Side-chain substitutions in a minibinder against a bacterial virulence factor domain-containing protein

The target, a bacterial virulence factor domain-containing protein or one domain of it: MATYKILYWQEVPSQIRAEDGEDEITLPMPPKFMERIDQLATQRGLHGSDDYLAQWRWSDEEEREGSAQEVAEAVKAELESNCP

The starting design, a helical minibinder of 93 residues: GSKSVVERVREILRDPEADFREKLKEIERALEEVEEISEEEQRELRDIFRDLKEEAEKSEEAARLLKEALRRAAGKVRPIIRYMIGQLYAALQ

Computed backbone of the complex, before any changes:
Amino acid sequence: MATYKILYWQEVPSQIRAEDGEDEITLPMPPKFMERIDQLATQRGLHGSDDYLAQWRWSDEEEREGSAQEVAEAVKAELESNCP
Amino acid sequence: GSKSVVERVREILRDPEADFREKLKEIERALEEVEEISEEEQRELRDIFRDLKEEAEKSEEAARLLKEALRRAAGKVRPIIRYMIGQLYAALQ
Repeated sequence: MATYKILYWQEVPSQIRAEDGEDEITLPMPPKFMERIDQLATQRGLHGSDDYLAQWRWSDEEEREGSAQEVAEAVKAELESNCP
Repeated sequence: GSKSVVERVREILRDPEADFREKLKEIERALEEVEEISEEEQRELRDIFRDLKEEAEKSEEAARLLKEALRRAAGKVRPIIRYMIGQLYAALQ
């Protein structure tokens, strides 16, 4: 049993953090998510450092069966499948 | 020789003579030299940025310096700088 949360910039996921009482895993999304965040920040006129930084948020924590590593990988795969 | 960007960032952070401002500038320069960052390199850089967080906590003006780096970011380095500094800020929350 692991808990996990996702770091977003607006609607775009950037990383998954999971822990299971023994391990703490942080797993980044693939580089195209970084590129998407930059594209959206530019398109949406978030030119000021404060405006851009204010968009980063952690999701609520959720639980899932598995080790921290297994859960992080599963959540990453699900988020990738939702990416256009 | 040709060092990975991860190795270069690690060396920058280990330098006891450089302060936070100098380390941040050197990281920006190292990132400017890469064409792409692999998923593995991204993971390693995130771990290394945990050490940068510790350095930032020792600096009275770290937040200002990070915001200045965001403002300077342009071209191909902009996505990398925005991403890394944004994740650092989120980790400090």

The target's site combined a nonpolar surface (Leu7, Met34, Ile37, Tyr52, Leu53 and Trp56) with polar groups such as Ser14, Asp38 and Ser49. The starting binder met it mainly through helices 4 and 5, while helix 3 lay near the target's Thr26 and Pro28. All structures and binding effects here were computed, and would need confirmation by experiment. Each mutant was built on the best design so far, the current lead, and substitutions always refer to the binder.

1. The Glu26Arg mutant was predicted to bind far more avidly than the starting design. Neither side chain at this helix 2 position steadily touched the target, but the pose shifted. The binder's Arg71 and Ala74 settled against the target's Leu53, with Ala74 also meeting Ser49. Helix 3 lost a salt bridge and a like-charge encounter with the target's Lys76, plus a hydrogen bond to the Met29 backbone. The charge reversal presumably acted indirectly, and it was carried forward.

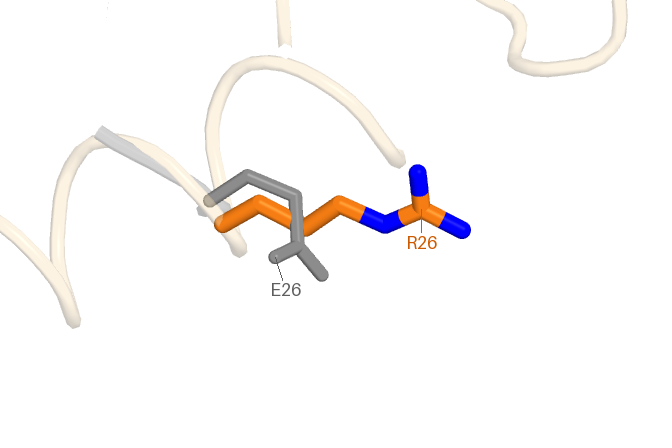
Glu26Arg, with the old binder laid onto the new pose and no target residue near enough to draw; close-ups show old side chains in gray, new ones in orange and target residues in blue. Here and below, any dashes link polar atoms that lie close in one sampled model; the text follows the consensus of the predictions, so the two can differ.

2. With Lys53Glu, engagement with the target was predicted to be severely impaired. This helix 3 lysine had made no steady contact, yet the mutant could not be placed reliably on the target. The contacts offered no explanation, and the current lead stood.

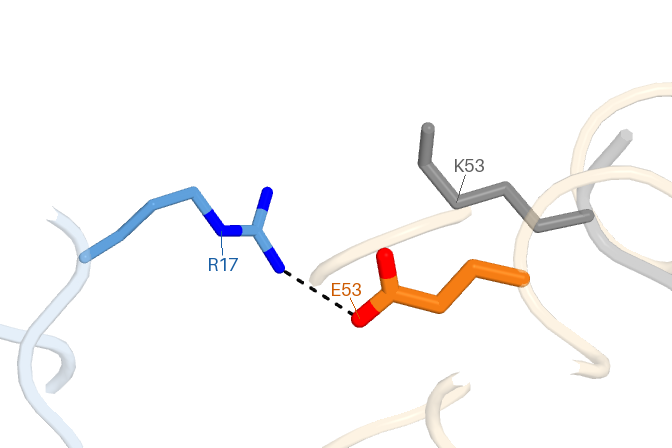
Lys53Glu beside the target's Arg17.

3. Given Ser4Glu, Asp19Ser and Arg46Phe, the model expected diminished binding. The two loop positions stayed clear of the target. On helix 3, phenylalanine only grazed the target's Thr26, replacing an arginine that had no steady partner in the current lead. No single cause could be identified, and the set was dropped.

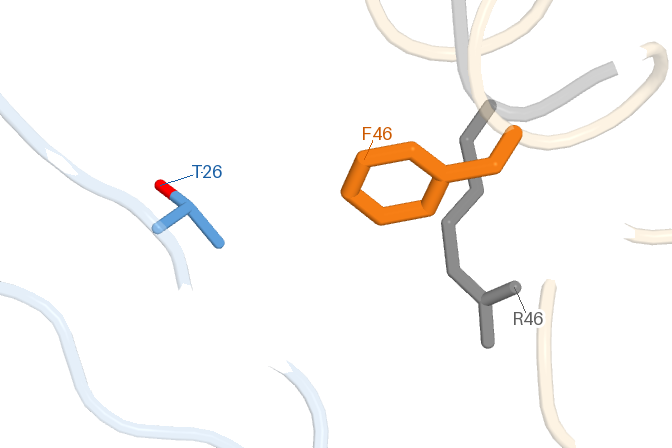
Arg46Phe near the target's Thr26.

4. Gly86Phe, Gln87Phe and Ala90Trp were predicted to make a much poorer binder. On helix 5, Gly86 had skimmed the target's Tyr52, Leu53 and Trp56, Gln87 had rested on Leu7 and Trp56, and Ala90 had met Leu7 and hydrogen-bonded through its backbone to Trp58. No convincing pose remained, perhaps because three aromatic rings overfilled this close-fitting face. None was kept.

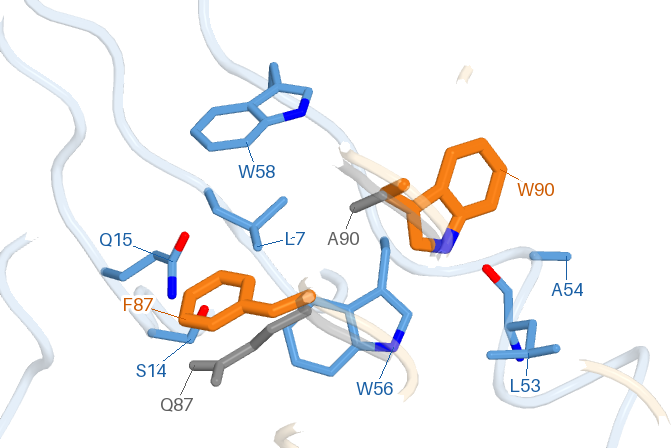
Gln87Phe and Ala90Trp laid onto the earlier design's pose, near the target's Leu7, Trp56 and Trp58.

5. The mutant carrying Asp51Leu, Gly75Glu and Tyr89Phe was predicted to bind more avidly than the current lead. On helix 4, Gly75 had only brushed the target's Ser49, whereas glutamate lay against it and hydrogen-bonded to its backbone, as suits a carboxylate. Phe89 kept the tyrosine's contact with the target's Leu53, and position 51 remained out of contact. The binder's Arg82 also gained a hydrogen bond to the backbone of the target's His47. The credit could not be divided, and all three went forward.

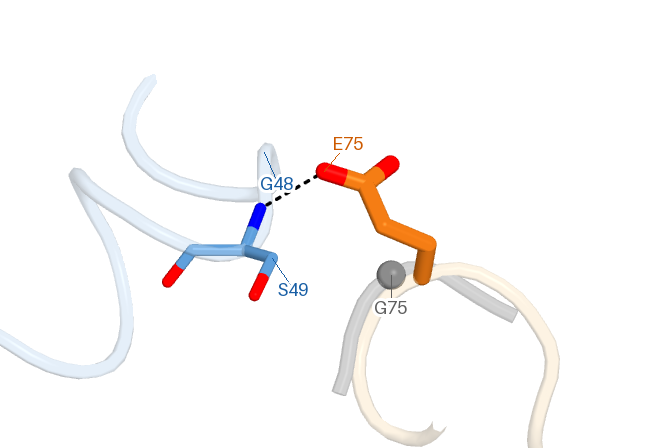
Gly75Glu beside the target's Gly48 and Ser49.

6. With Glu75Gln, Pro79Ile and Ala90His, engagement was expected to be sharply impaired. Gln75 still touched the target's Ser49 but lost the backbone hydrogen bond, and the binder's Arg82 lost its bond to the target's His47. Ile79 added contact with the target's Met34, and His90 with Trp56 and Trp58. The extra packing apparently could not compensate, so the mutant was discarded.

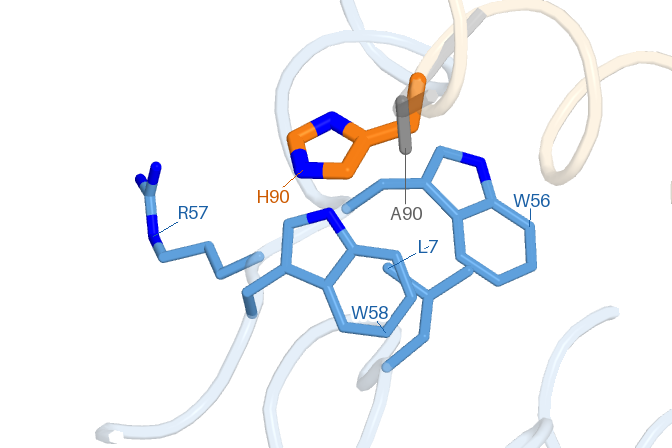
Ala90His among the target's Leu7, Trp56 and Trp58.

7. Given Arg71Trp, Ile80Leu and Gln87Leu, the model expected greatly diminished binding. Trp71 exchanged a salt bridge with the target's Asp50 for a hydrogen bond and lost the backbone bond to Ser49, while Leu80 stayed on Met34. Gln87 had hydrogen-bonded to the target's Ser14 and touched Leu7, Gln15 and Trp56; leucine, lacking the amide, kept only Trp56. The binder's Tyr83 also lost its bond to the target's Ser14 backbone. These polar losses plausibly contributed, and the current lead stayed.

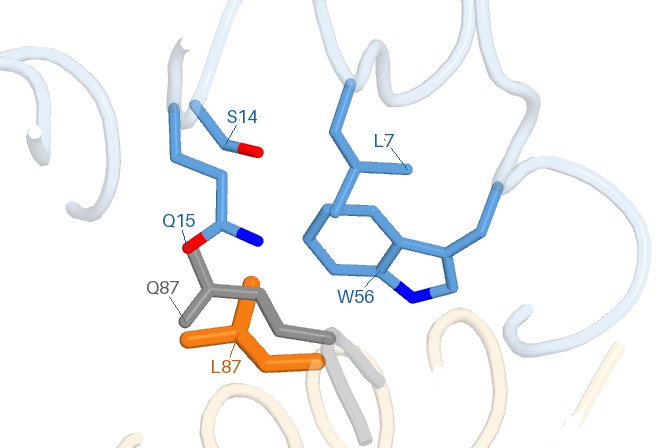
Gln87Leu near the target's Leu7, Ser14, Gln15 and Trp56.

8. Tyr83Thr, Gly86Ala and Gln87Thr were predicted to leave a far poorer binder. Tyr83 had laid its ring against the target's Met34, Ile37 and Trp56 while hydrogen-bonding to the Ser14 backbone. Threonine was probably too short for that role or for that of Gln87, and alanine added bulk where glycine had approached the target. The mutant had no dependable pose and was set aside.

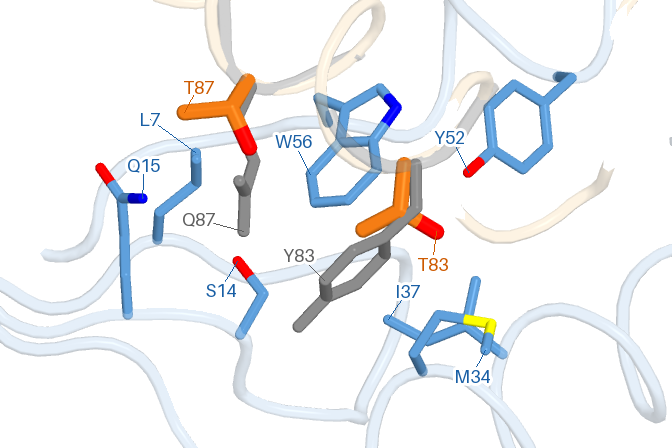
Tyr83Thr and Gln87Thr laid onto the earlier design's pose, facing the target's Ser14, Met34, Ile37 and Trp56.

9. The Tyr83Gln, Gly86Leu and Gln87Thr mutant was predicted to bind far less avidly. Again no reliable pose emerged. Glutamine offered a longer polar group at 83 but no ring for the nonpolar patch, and leucine may have crowded position 86. Mutant 8 had also carried Gln87Thr, so that could equally have been responsible. Nothing was retained.

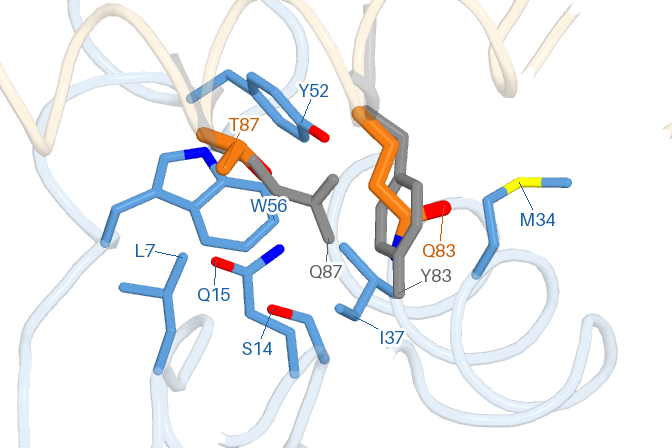
Tyr83Gln and Gln87Thr laid onto the earlier design's pose, facing the target's Ser14, Met34, Ile37 and Trp56.

10. With Glu32Asp, engagement was expected to be roughly preserved. The substitution shortened a helix 2 side chain while keeping its charge, and neither version steadily contacted the target. The current lead kept its glutamate.

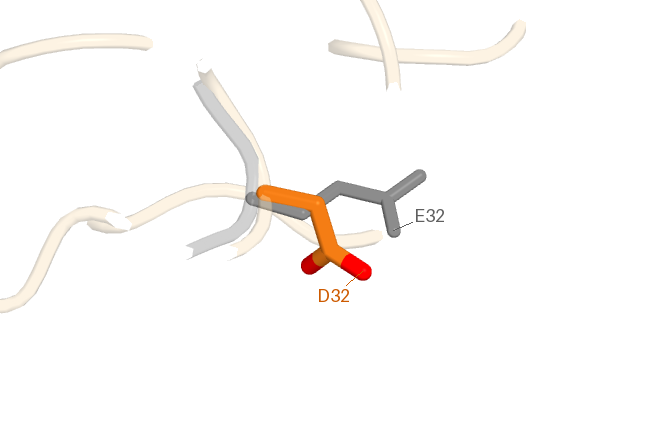
Glu32Asp, with no target residue close enough to draw.

11. Given Arg71Tyr, Tyr83Leu and Ala90Tyr, the model expected much diminished binding. Tyrosine at 71 removed the charge that had paired with the target's Asp50, leucine at 83 had no hydroxyl for Ser14, and tyrosine at 90 put a large ring where a methyl had met Leu7. Any of these might have explained the lack of a credible pose, and all were dropped.

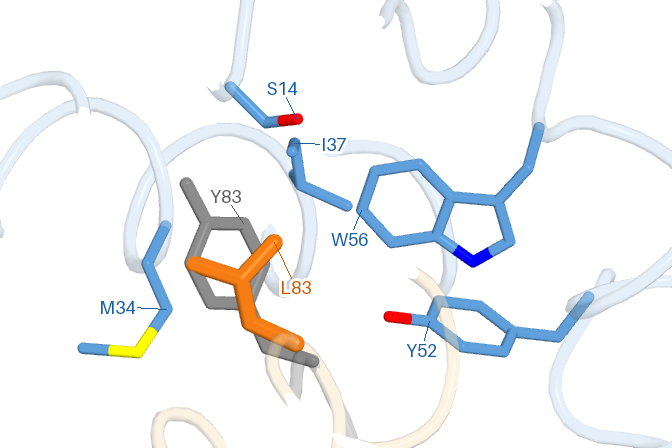
Tyr83Leu near the target's Ser14, Met34, Ile37 and Trp56.

12. Arg46Phe alone was predicted to leave a poorer binder. Neither residue made steady contact, but the binder's Tyr83 lost its hydrogen bond to the target's Ser14 backbone, hinting at an indirect effect. This substitution may therefore have contributed to the decline in mutant 3. Arginine stayed.

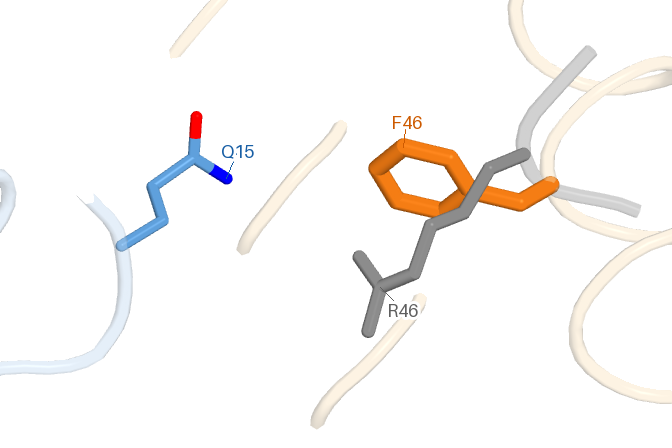
Arg46Phe with the target's Gln15.

13. The Pro79Leu, Arg82Glu and Tyr83Trp mutant was predicted to bind far less avidly. Pro79 had rested on the target's Asp38, and Arg82 had formed a salt bridge with that same aspartate. Glutamate would have brought like charges together, while tryptophan enlarged the ring at 83 and removed its hydroxyl. With no trustworthy pose, these explanations remained conjecture, and the current lead stood.

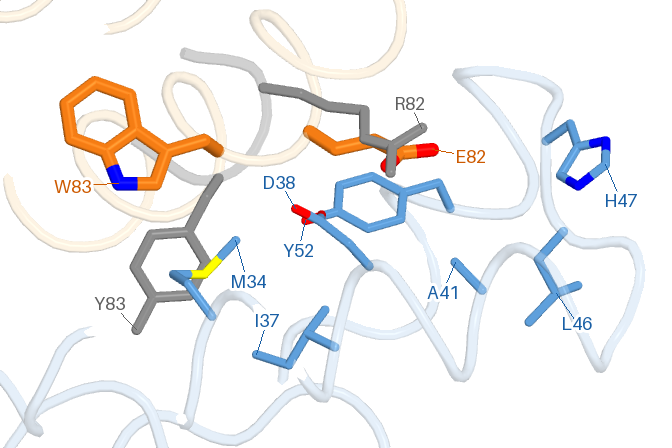
Arg82Glu and Tyr83Trp near the target's Met34, Ile37, Asp38 and Tyr52.

14. With Lys53Glu, Leu70Ile and Ala74Val, engagement was predicted to be enhanced. On helix 4, Ile70 reached the target's Leu53, where leucine had lacked steady contact, and Val74 turned alanine's glancing touch into packing against Ser49, Tyr52 and Leu53. Glu53 formed a salt bridge with the target's Arg17. The binder's Arg50 engaged the target's Glu24 and Thr26, despite nearing the like-charged Arg17. The binder's Arg71 lost its bridge to the target's Asp50, and Arg82 its bond to His47. All three substitutions were carried forward. Lys53Glu alone had fared badly in mutant 2, so its effect seemed to depend on the surrounding sequence.

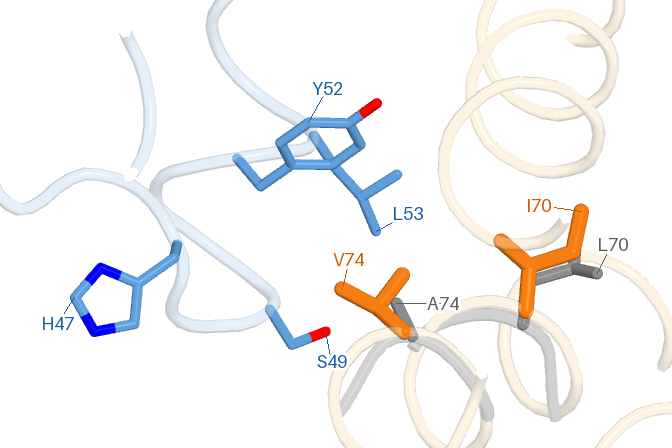
Ala74Val and Leu70Ile by the target's Ser49, Tyr52 and Leu53.

15. Given Arg71Tyr, Tyr83Met and Gln87Ile, the model expected strongly diminished binding. Tyr71 kept the backbone bond to the target's Ser49 and added packing on Asp50 and Leu53. Met83 and Ile87 retained the nonpolar contacts, but both lost their hydrogen bonds to the target's Ser14, and the binder's Arg50 lost its bond to Thr26. Hydrophobic packing alone seemed insufficient, and the set was dropped.

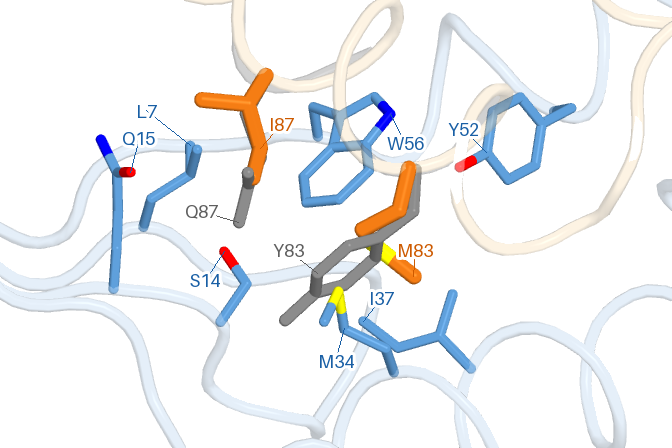
Tyr83Met and Gln87Ile facing the target's Leu7, Ser14, Met34, Ile37 and Trp56.

16. Arg82Lys was predicted to leave binding essentially unchanged. Lysine stayed on the target's Tyr52 and traded the Asp38 salt bridge for a hydrogen bond to the His47 backbone, while a few contacts elsewhere lapsed. The bridge thus appeared replaceable, at least with the positive charge conserved. The current lead kept arginine.

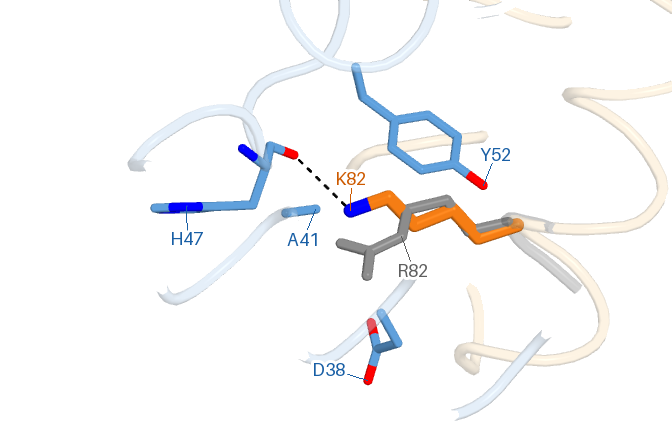
Arg82Lys among the target's Asp38, His47 and Tyr52.

17. The Phe89Leu mutant was predicted to bind less avidly. Leucine still touched the target's Leu53, but the binder's Arg71 lost its backbone bond to the target's Ser49 and Gln87 lost contact with Gln15, although Glu75 gained a bond to Ser49. The broader aromatic ring may have seated the helices better, and it was retained.

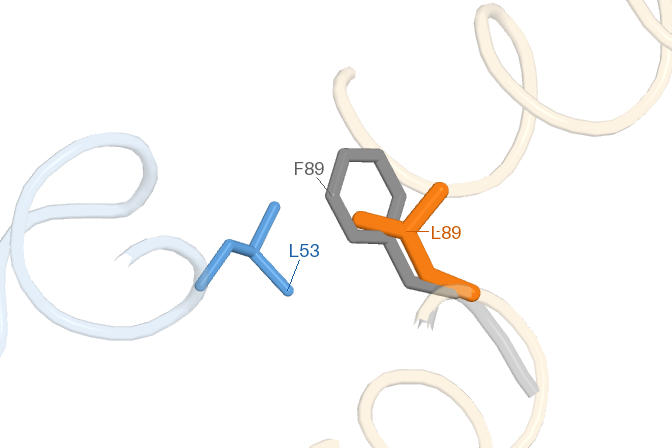
Phe89Leu against the target's Leu53.

18. With Glu75Leu, Arg82Glu and Tyr83Pro, engagement was expected to be badly impaired. Leu75 lost the hydrogen bond to the target's Ser49, Glu82 lost the bridge to Asp38, and Pro83 kept only the contact with Met34. Proline, which lacks a backbone amide hydrogen, may also have distorted helix 5. The mutant was not kept.

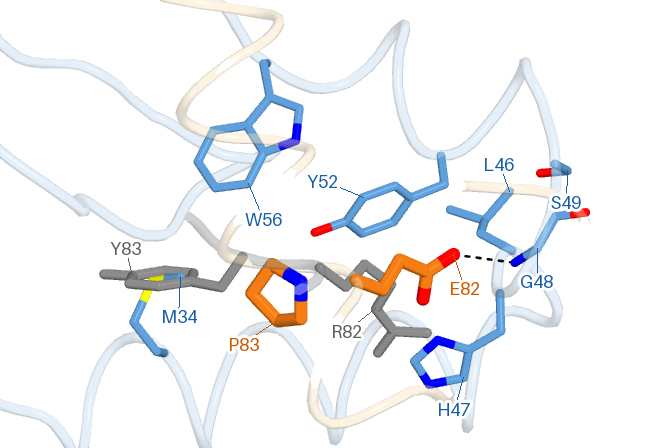
Tyr83Pro and Arg82Glu near the target's Met34, His47, Tyr52 and Trp56.

The best design overall was mutant 14, which carried Glu26Arg, Asp51Leu, Lys53Glu, Leu70Ile, Ala74Val, Gly75Glu and Tyr89Phe. It had a confidently modelled interface and was predicted to bind far better than the starting design.

Its sequence: GSKSVVERVREILRDPEADFREKLKRIERALEEVEEISEEEQRELRDIFRLLEEEAEKSEEAARLLKEAIRRAVEKVRPIIRYMIGQLFAALQ

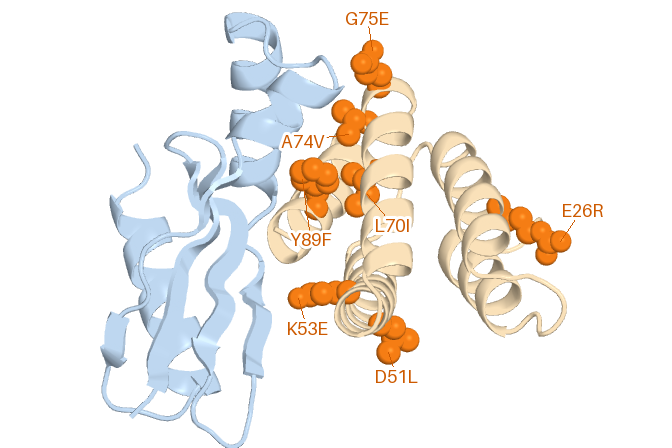
The final complex, with the target in pale blue, the binder in pale orange and side chains differing from the start as orange spheres.

The predictions favored a binder anchored by helix 5, with Tyr83 and Gln87 both covering the target's nonpolar surface and hydrogen-bonding to its Ser14. They favored a positive side chain at 82 near the target's Asp38, an aromatic ring at 89 against its Leu53, and small residues at 86 and 90. On helix 4, the preferred design placed branched nonpolar residues at 70 and 74 against the target's Leu53, and glutamate at 75 by its Ser49. On helix 3, the binder's Arg50 and Glu53 complemented the target's Glu24 and Arg17, and Arg26 on helix 2 helped without steady contact.

The predictions disfavored replacing Tyr83 or Gln87, adding bulk at 86 or 90, and placing an acid at 82 or phenylalanine at 46. Apart from those at 26, 46 and 89 and the tolerance of lysine at 82, these preferences came from grouped substitutions and remained inferences.